How does a small helical protein grip a surface that mixes greasy side chains with charged ones? It has to cover the former without stranding the latter away from water or a partner. The target here is a subtilisin-like protease fibronectin type-III domain-containing protein from the PACMAD clade, and the binder is a 64-residue minibinder. All structures and binding outcomes below are computed predictions, not experimental results.

Target: MSNPKKAAEPGLVYDVSPGDYIGYLCGLYTSQEVSMIARQVVNCSDVTVIPESMLNYPSISVVFQQTSNQDEPVVVQRKVKNVGNKVPWVYVPMVDMPPDEDVTIDVSPRELVFTQVNQEQSFNVTIWPRQNGARLVQGAIRWVSGTSTVRSAITISFA

Starting binder: MKERDKEKIIKAFAILGGFLKHFFPDDSKEELLEQGEDFLKIVPKDDEEIKRTVREIFEEVLER

Folding the sequences together gives this model.
């Protein structure tokens, strides 16, 4: 019988279920399309539809339109849950973006502090469009605590 | 007319990649990319720019 790991891995998770994803997708696609994605039979008429803004998924996708005002940022809120077993647990955000200055990104707050297992904390990612030379800008946010890192992809498109 | 919004398609691919990575961790990257190609059926056939964009997003989101 193998032993448990010597130390538990600290970690954050996004509290999102297959049902949440299905609710989002059913607002945009047919039952057949959603069934293909979810790899199960889905009847969207039996599903409560939710908007993208209610979906707490582990990446960030922002689309700026040609008419987007550079003074009007997009704010994306996400919520994470501490499933690590060592408290207090402090995570600090690191933003990894390409060197081009097509966007400006701010993450607030500057740290997330957890004092209990299963405690949830929210954060905002604010994204300004800048001079638009790129069609697509991709990077990530890493929430870092010691040797633990939780990575969320960022994809920013200019339509 | 039931045309899908380019923004909705772009976001759906980012969300699809996240969903597949999160709930099907035993699948290889190749298997997940193949499922993403099947999903391209909903993209208008003559919009190659959006197809390129969503493939690039999908690959980034699947990055481990």
């Amino acid at each position: 019988m193998s032993n448990p790991k010597k130390a538990a891995e600290p970690g954050l998770v996004y509290d999102v279920s297959p049902g949440d994803y299905i609710g989002y997708l059913c607002g945009l696609y047919t039952s057949q399309e959603v069934s293909m994605i979810a790899r199960q039979v889905v009847n969207c008429s039996d599903v409560t539809v939710i908007p993208e803004s209610m979906l707490n998924y582990p990446s960030i996708s922002v689309v700026f339109q040609q008419t987007s005002n550079q003074d009007e940022p997009v704010v994306v809120q996400r919520k994470v849950k501490n499933v690590g077993n060592k408290v207090p647990w402090v995570y600090v955000p690191m933003v990894d973006m390409p060197p081009d200055e097509d966007v400006t990104i701010d993450v607030s707050p500057r740290e997330l502090v957890f004092t209990q297992v299963n405690q949830e904390q929210s954060f905002n990612v604010t994204i300004w469009p800048r001079q638009n030379g790129a069609r697509l800008v991709q990077g990530a946010i890493r929430w870092v605590s010691g040797t633990s890192t939780v990575r969320s992809a960022i994809t920013i498109s200019f339509a | 007319m039931k045309e899908r919004d380019k923004e909705k398609i772009i976001k759906a691919f980012a969300i699809l990649g996240g969903f597949l990575k999160h709930f099907f961790p035993d699948d290889s990257k190749e298997e997940l990319l193949e499922q993403g190609e099947d999903f391209l059926k909903i993209v208008p056939k003559d919009d190659e720019e959006i197809k390129r964009t969503v493939r690039e997003i999908f690959e980034e989101v699947l990055e481990r």

Each variant applies its swaps to the baseline, the best design so far.

## Variant 1: Helix 1 side chains

Problem: Binder K11 forms a salt bridge with target E52 and touches S61, while binder H22 grazes target V16. What does K11R+H22T do?

Solution: It ranks lower. R11 still touches target E52 but loses the bridge and S61, and T22 has no steady partner. Keeping a charge evidently need not preserve its pairing.

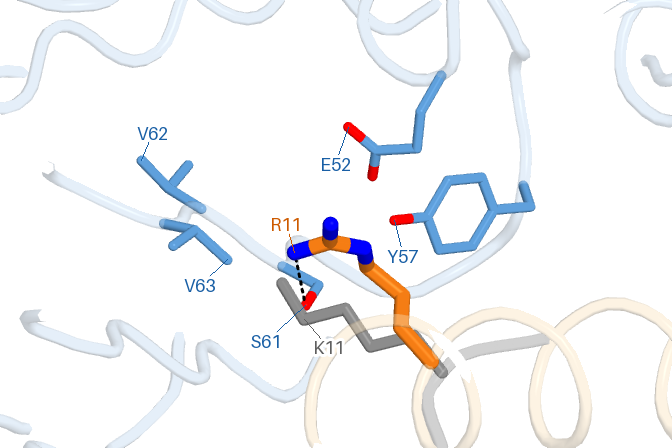
K11R near target E52 and S61, with the old side chain gray, the new one orange and target residues blue. Each close-up shows one of several predicted models, with close polar atoms joined by dashes; the text follows the consensus of the predictions, so the two can differ.

## Variant 2: Trading acid and leucine

Problem: Binder E7 rests on target V63 and hydrogen-bonds to Q65; binder L20 brushes target I37. How does E7L+L20D fare?

Solution: It ranks far lower, with no reliable placement on the target. A charge at position 20, beside greasy target I37, may be costly.

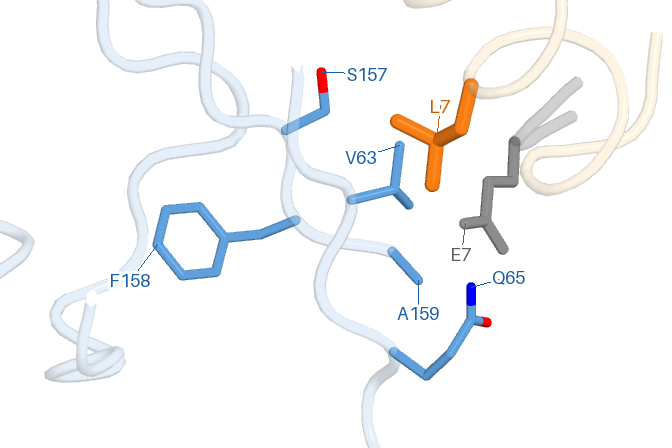
E7L beside target V63, Q65 and A159.

## Variant 3: Across three helices

Problem: Binder K8, L16 and I42 touch target L28, I37 and Y29, respectively, and binder E60 pairs with target R151. What about K8I+L16G+I42M+E60Q?

Solution: The variant falls far down the ranking, and its pose is uncertain. Glycine removes a packing side chain and tends to loosen helices, making it one suspect among several.

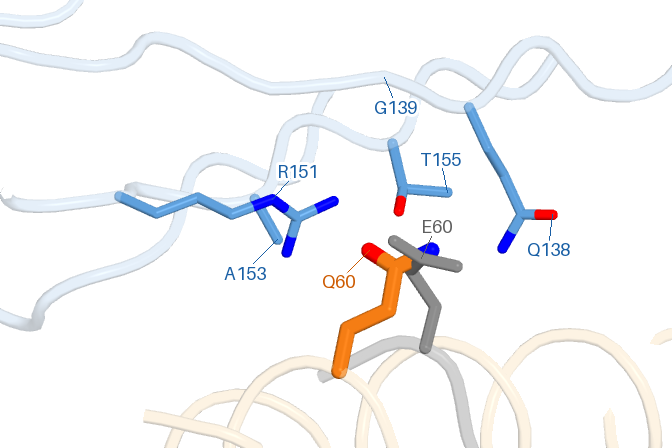
E60Q near target Q138 and R151.

## Variant 4: Positions 4 and 16

Problem: Binder R4 hydrogen-bonds to the backbone of target L28, and binder L16 meets target I37. Does R4L+L16T matter?

Solution: It ranks about level. L4 has no lasting contact, suggesting the hydrogen bond is dispensable, while T16 still reaches target I37.

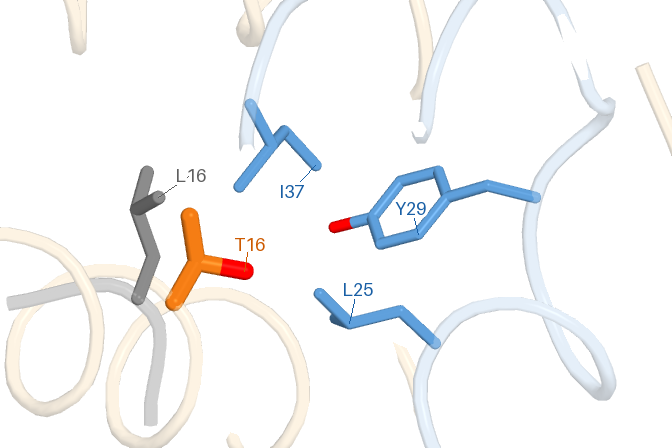
L16T among target L25, Y29 and I37.

## Variant 5: Smaller hydrophobes

Problem: Binder F23 covers target S17, P18 and Y21; binder V61 skims target S59, A153 and T155. Where does F23L+V61A land?

Solution: It ranks below the baseline. L23 retains only target P18, and A61 loses touch. Reduced coverage probably contributes, although binder F19 picks up target L25.

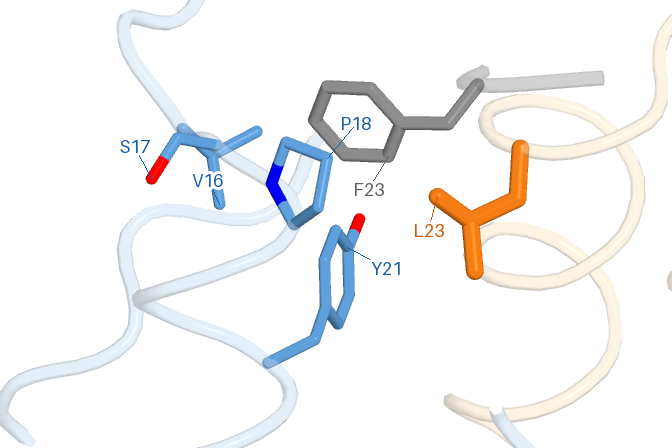
F23L facing target S17, P18 and Y21.

## Variant 6: Hydrophobes and acids

Problem: Binder L20 and I42 lie by target I37 and Y29. Binder E56 pairs with target R135, and binder E63 grazes target R151. What comes of L20Y+I42L+E56Q+E63R?

Solution: The ranking hardly moves. Y20 hydrogen-bonds to the backbone of target I37, and L42 adds target E33 and I37. But Q56 loses the salt bridge, and R63, despite a backbone hydrogen bond, puts like charge beside target R151. Gains and losses may cancel.

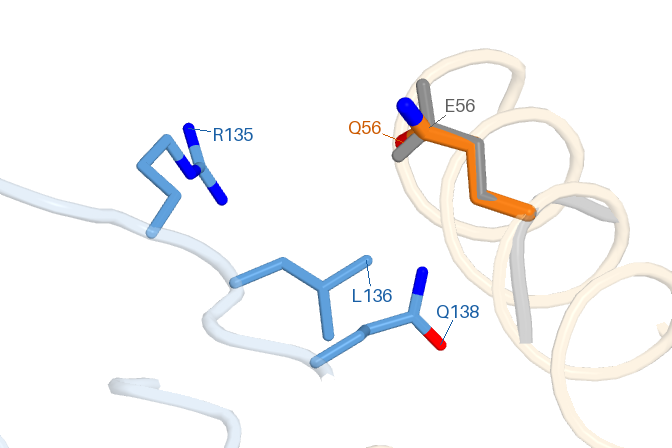
E56Q beside target R135, L136 and Q138.

## Variant 7: Larger side chains

Problem: Binder A14 lightly touches target S59, S61 and T155, as binder E63 does target R151. What happens with A14I+E63Y?

Solution: It ranks much lower, without a dependable pose. Branched isoleucine might crowd the target's strands, though the tyrosine could also be responsible.

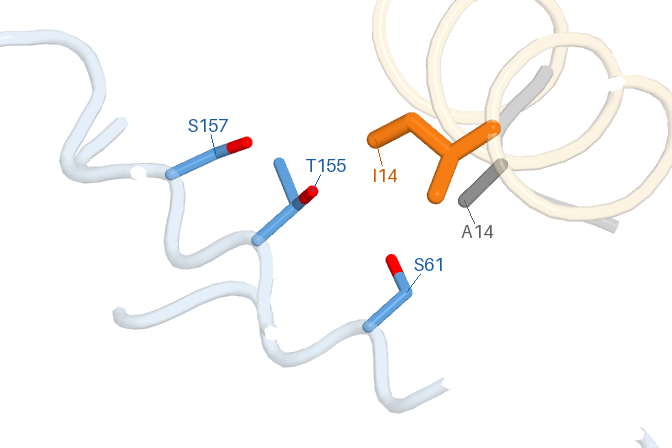
A14I near target S61, T155 and S157.

## Variant 8: Early helix 1

Problem: Binder R4 bonds to target L28's backbone, and binder K11 pairs with target E52. How does R4Y+K11R compare?

Solution: It ranks far below the baseline. No binding arrangement is predicted with confidence, so contacts cannot explain the drop.

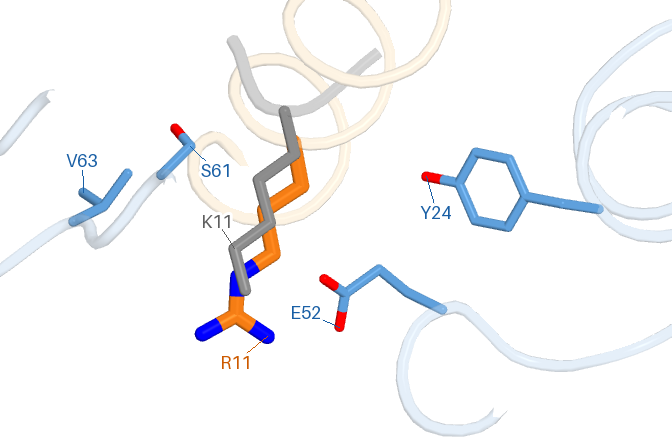
K11R with target Y24, E52, S61 and V63.

## Variant 9: Both ends of helix 1

Problem: Binder E7 meets target V63 and Q65, while binder F23 lies over target P18 and Y21. What follows from E7R+F23H?

Solution: The ranking drops steeply and the pose becomes doubtful. Polar histidine may cover those target rings poorly, but the charge reversal confounds that reading.

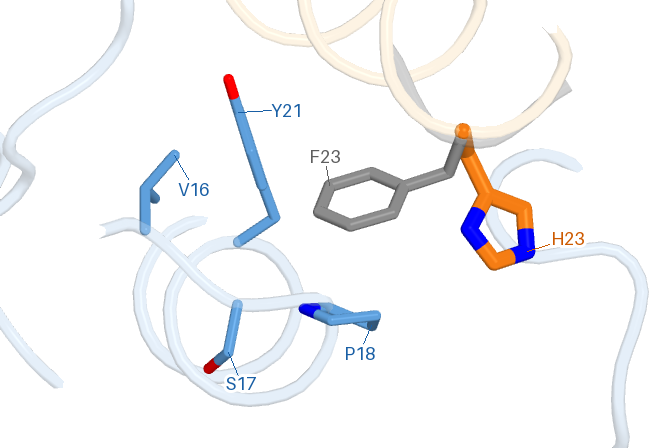
F23H by target P18 and Y21.

## Variant 10: Lysine and tyrosine

Problem: Binder A14 sits near target S61 and T155, and binder E49 leans on target R135. What does A14K+E49Y bring?

Solution: It ranks far lower, with no trustworthy pose. Lysine may fit poorly against the strands, or the acid near target R135 may be missed.

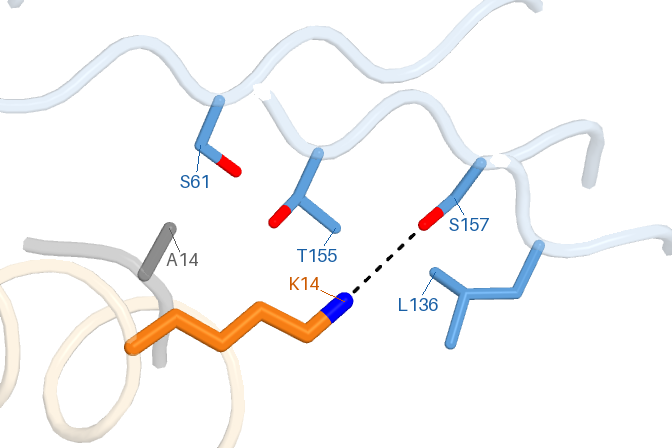
A14K near target S61, T155 and S157.

## Variant 11: Removing charges

Problem: Binder E7 hydrogen-bonds to target Q65, and binder R52 sits near the like charge of target R135. How does E7N+R52A do?

Solution: It ranks lower, and its placement is unsure. Any relief from repulsion is apparently insufficient; shorter N7 may struggle to reach target V63 and Q65.

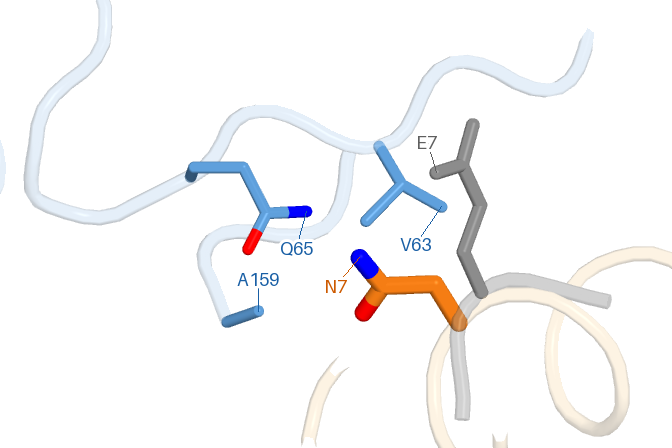
E7N beside target V63 and Q65.

## Variant 12: The middle of helix 1

Problem: Binder I15 nestles among target Y21, Y24, L55 and Y57, and binder F19 among target P18, Y21, I37 and A38. Binder K11 and E49 meet target E52 and R135. What about K11E+I15L+F19M+E49D?

Solution: A large fall in rank follows, and no convincing pose emerges. E11 would likely repel target E52, while both central hydrophobes change shape.

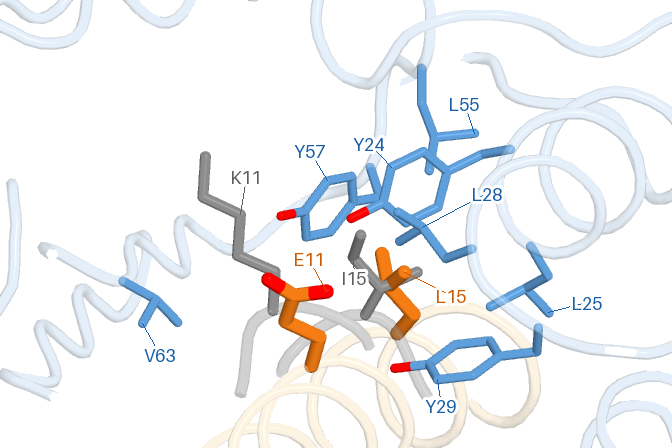
I15L and K11E near target Y24, L55 and Y57.

## Variant 13: Methionine and isoleucine

Problem: Binder R4 bonds to target L28's backbone, and binder L16 touches target I37. Where does R4M+L16I rank?

Solution: It ranks higher and becomes the baseline. M4 lies against target L28 and Y29, and I16 spans target L25 and I37. Binder E49 gains a salt bridge to target R135 as binder K11 loses its own. Fuller hydrophobic coverage plausibly helps, though neither swap is tested alone.

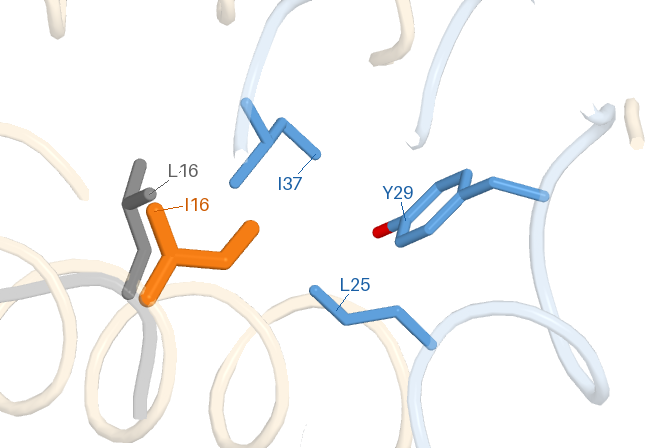
L16I among target L25, Y29 and I37.

## Variant 14: Valine and histidine

Problem: Binder A12 touches target Y29, and binder Q35 hydrogen-bonds to target R39. What does A12V+Q35H change?

Solution: The variant ranks lower. V12 adds target Y24 and H35 keeps the hydrogen bond, while binder I42 loses target E33. These contacts do not clearly explain the decline.

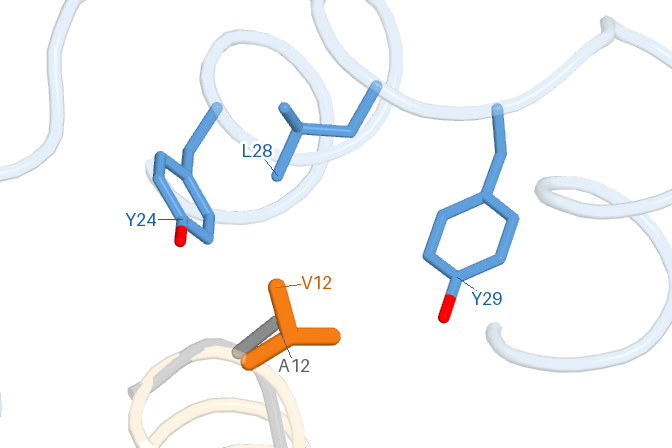
A12V beside target Y24, L28 and Y29.

## Variant 15: Moving a ring

Problem: Binder I15 sits among target Y21, Y24, L55 and Y57; binder F39 covers target M36 and I37. How does I15F+F39V fare?

Solution: It ranks far lower, with no settled pose. Phenylalanine may overfill one site while valine underfills the other.

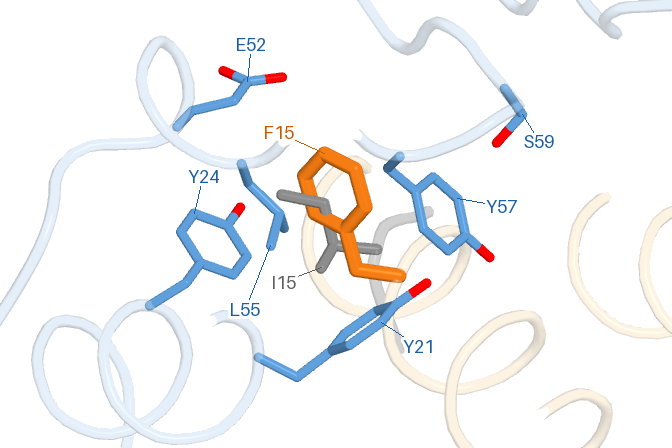
I15F among target Y21, Y24, L55 and Y57.

## Variant 16: Beside target arginines

Problem: Binder Q35 bonds to target R39, and binder E56 pairs with target R135. What results from Q35Y+E56Q?

Solution: It lands far down the ranking. Y35 contacts target M36 and R39, but target R135 loses its bridges to binder positions 49 and 56, while binder K11 regains its bridge. E56Q also appears in the level-ranking variant 6, so tyrosine or the changed context may matter.

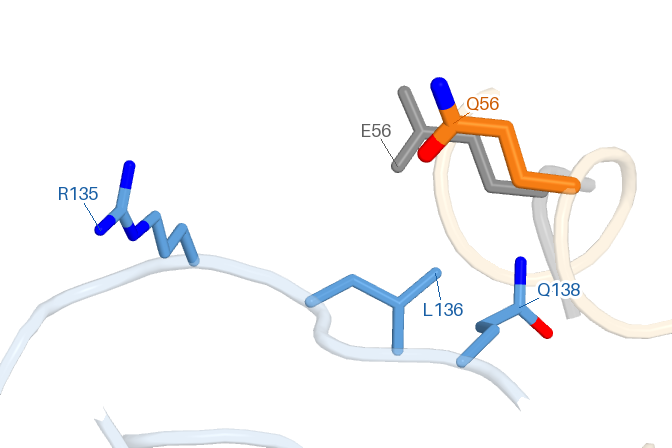
E56Q near target R135 and Q138.

## Variant 17: Facing the strands

Problem: Binder E7 touches target V63, binder K11 touches target S61, and binder A14 and V61 both graze target T155. What does E7L+K11R+A14E+V61E do?

Solution: It ranks higher and is the new baseline. The pose shifts, bringing binder M4 to target V63 and Q65. L7 covers target V63 and A159. R11 pairs with target E52 and hydrogen-bonds to S59, despite nearby target R78. E61 hydrogen-bonds to target Y57, and E14 makes a backbone hydrogen bond with it. E7L and K11R both appear in earlier losers, so their value probably depends on this combination and pose.

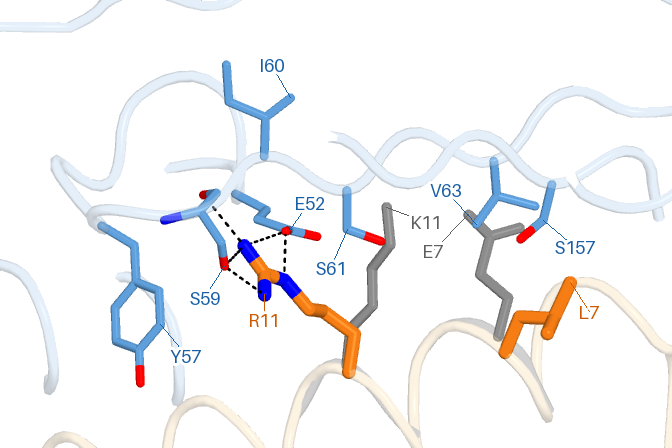
K11R and E7L near target E52, S59, S61 and V63.

## Variant 18: Helix 1 and a loop

Problem: Binder M4 now rests on target V63, F64 and Q65, while binder loop residue V43 has no steady partner. How does M4Y+V43T compare?

Solution: It ranks higher, and both swaps stay. Y4 lies on target V63, Q65 and A159, T43 reaches target Y29 and E33, and binder K8 gains a salt bridge to target E52. Tyrosine at position 4 accompanies a steep drop in variant 8, but here it faces a different surface, which may suit its ring.

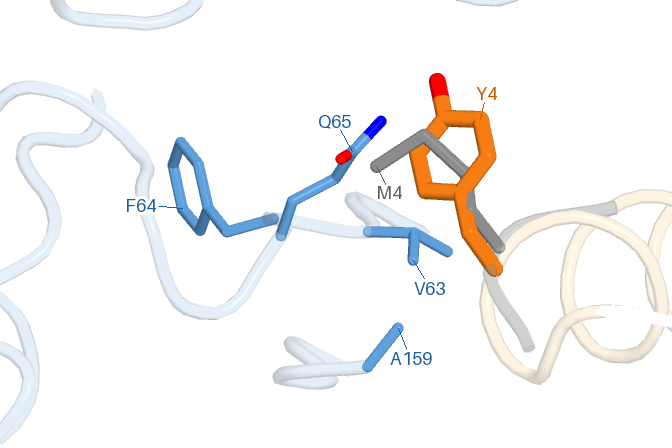
M4Y beside target V63, Q65 and A159.

## What the target wants

The best design is variant 18, which ranks far above the start and has a confidently predicted interface.

Final binder: MKEYDKLKIIRAFEIIGGFLKHFFPDDSKEELLEQGEDFLKITPKDDEEIKRTVREIFEEELER

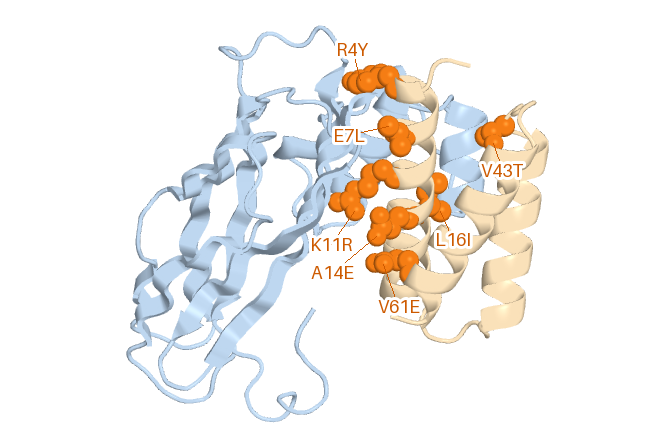
The final complex, with the target pale blue, the binder pale orange and side chains changed from the start as orange spheres.

The predictions favor an interface carried largely by helix 1. Binder I15, I16, F19 and F23 cover the hydrophobic patch around target Y21, L25 and I37, supported by binder F39 from helix 2. In the shifted pose, an aromatic at binder position 4 and leucine at 7 cover target V63 and A159.

Around this core, the models favor complementary polar groups: binder K8 and R11 for target E52, binder E3 and D27 for target R135 and R39, and binder E14 and E61 by target Y57. Binder Q35 bonds to target R39, and the small T43 sits by target Y29 and E33.

The rankings argue against reshaping binder positions 15 and 19, shrinking 23 or 39, or placing glycine at 16, an acid at 11 or 20, or a ring at 35. Every variant combines swaps, so each warning is an inference, and a residue disfavored in one pose may suit another.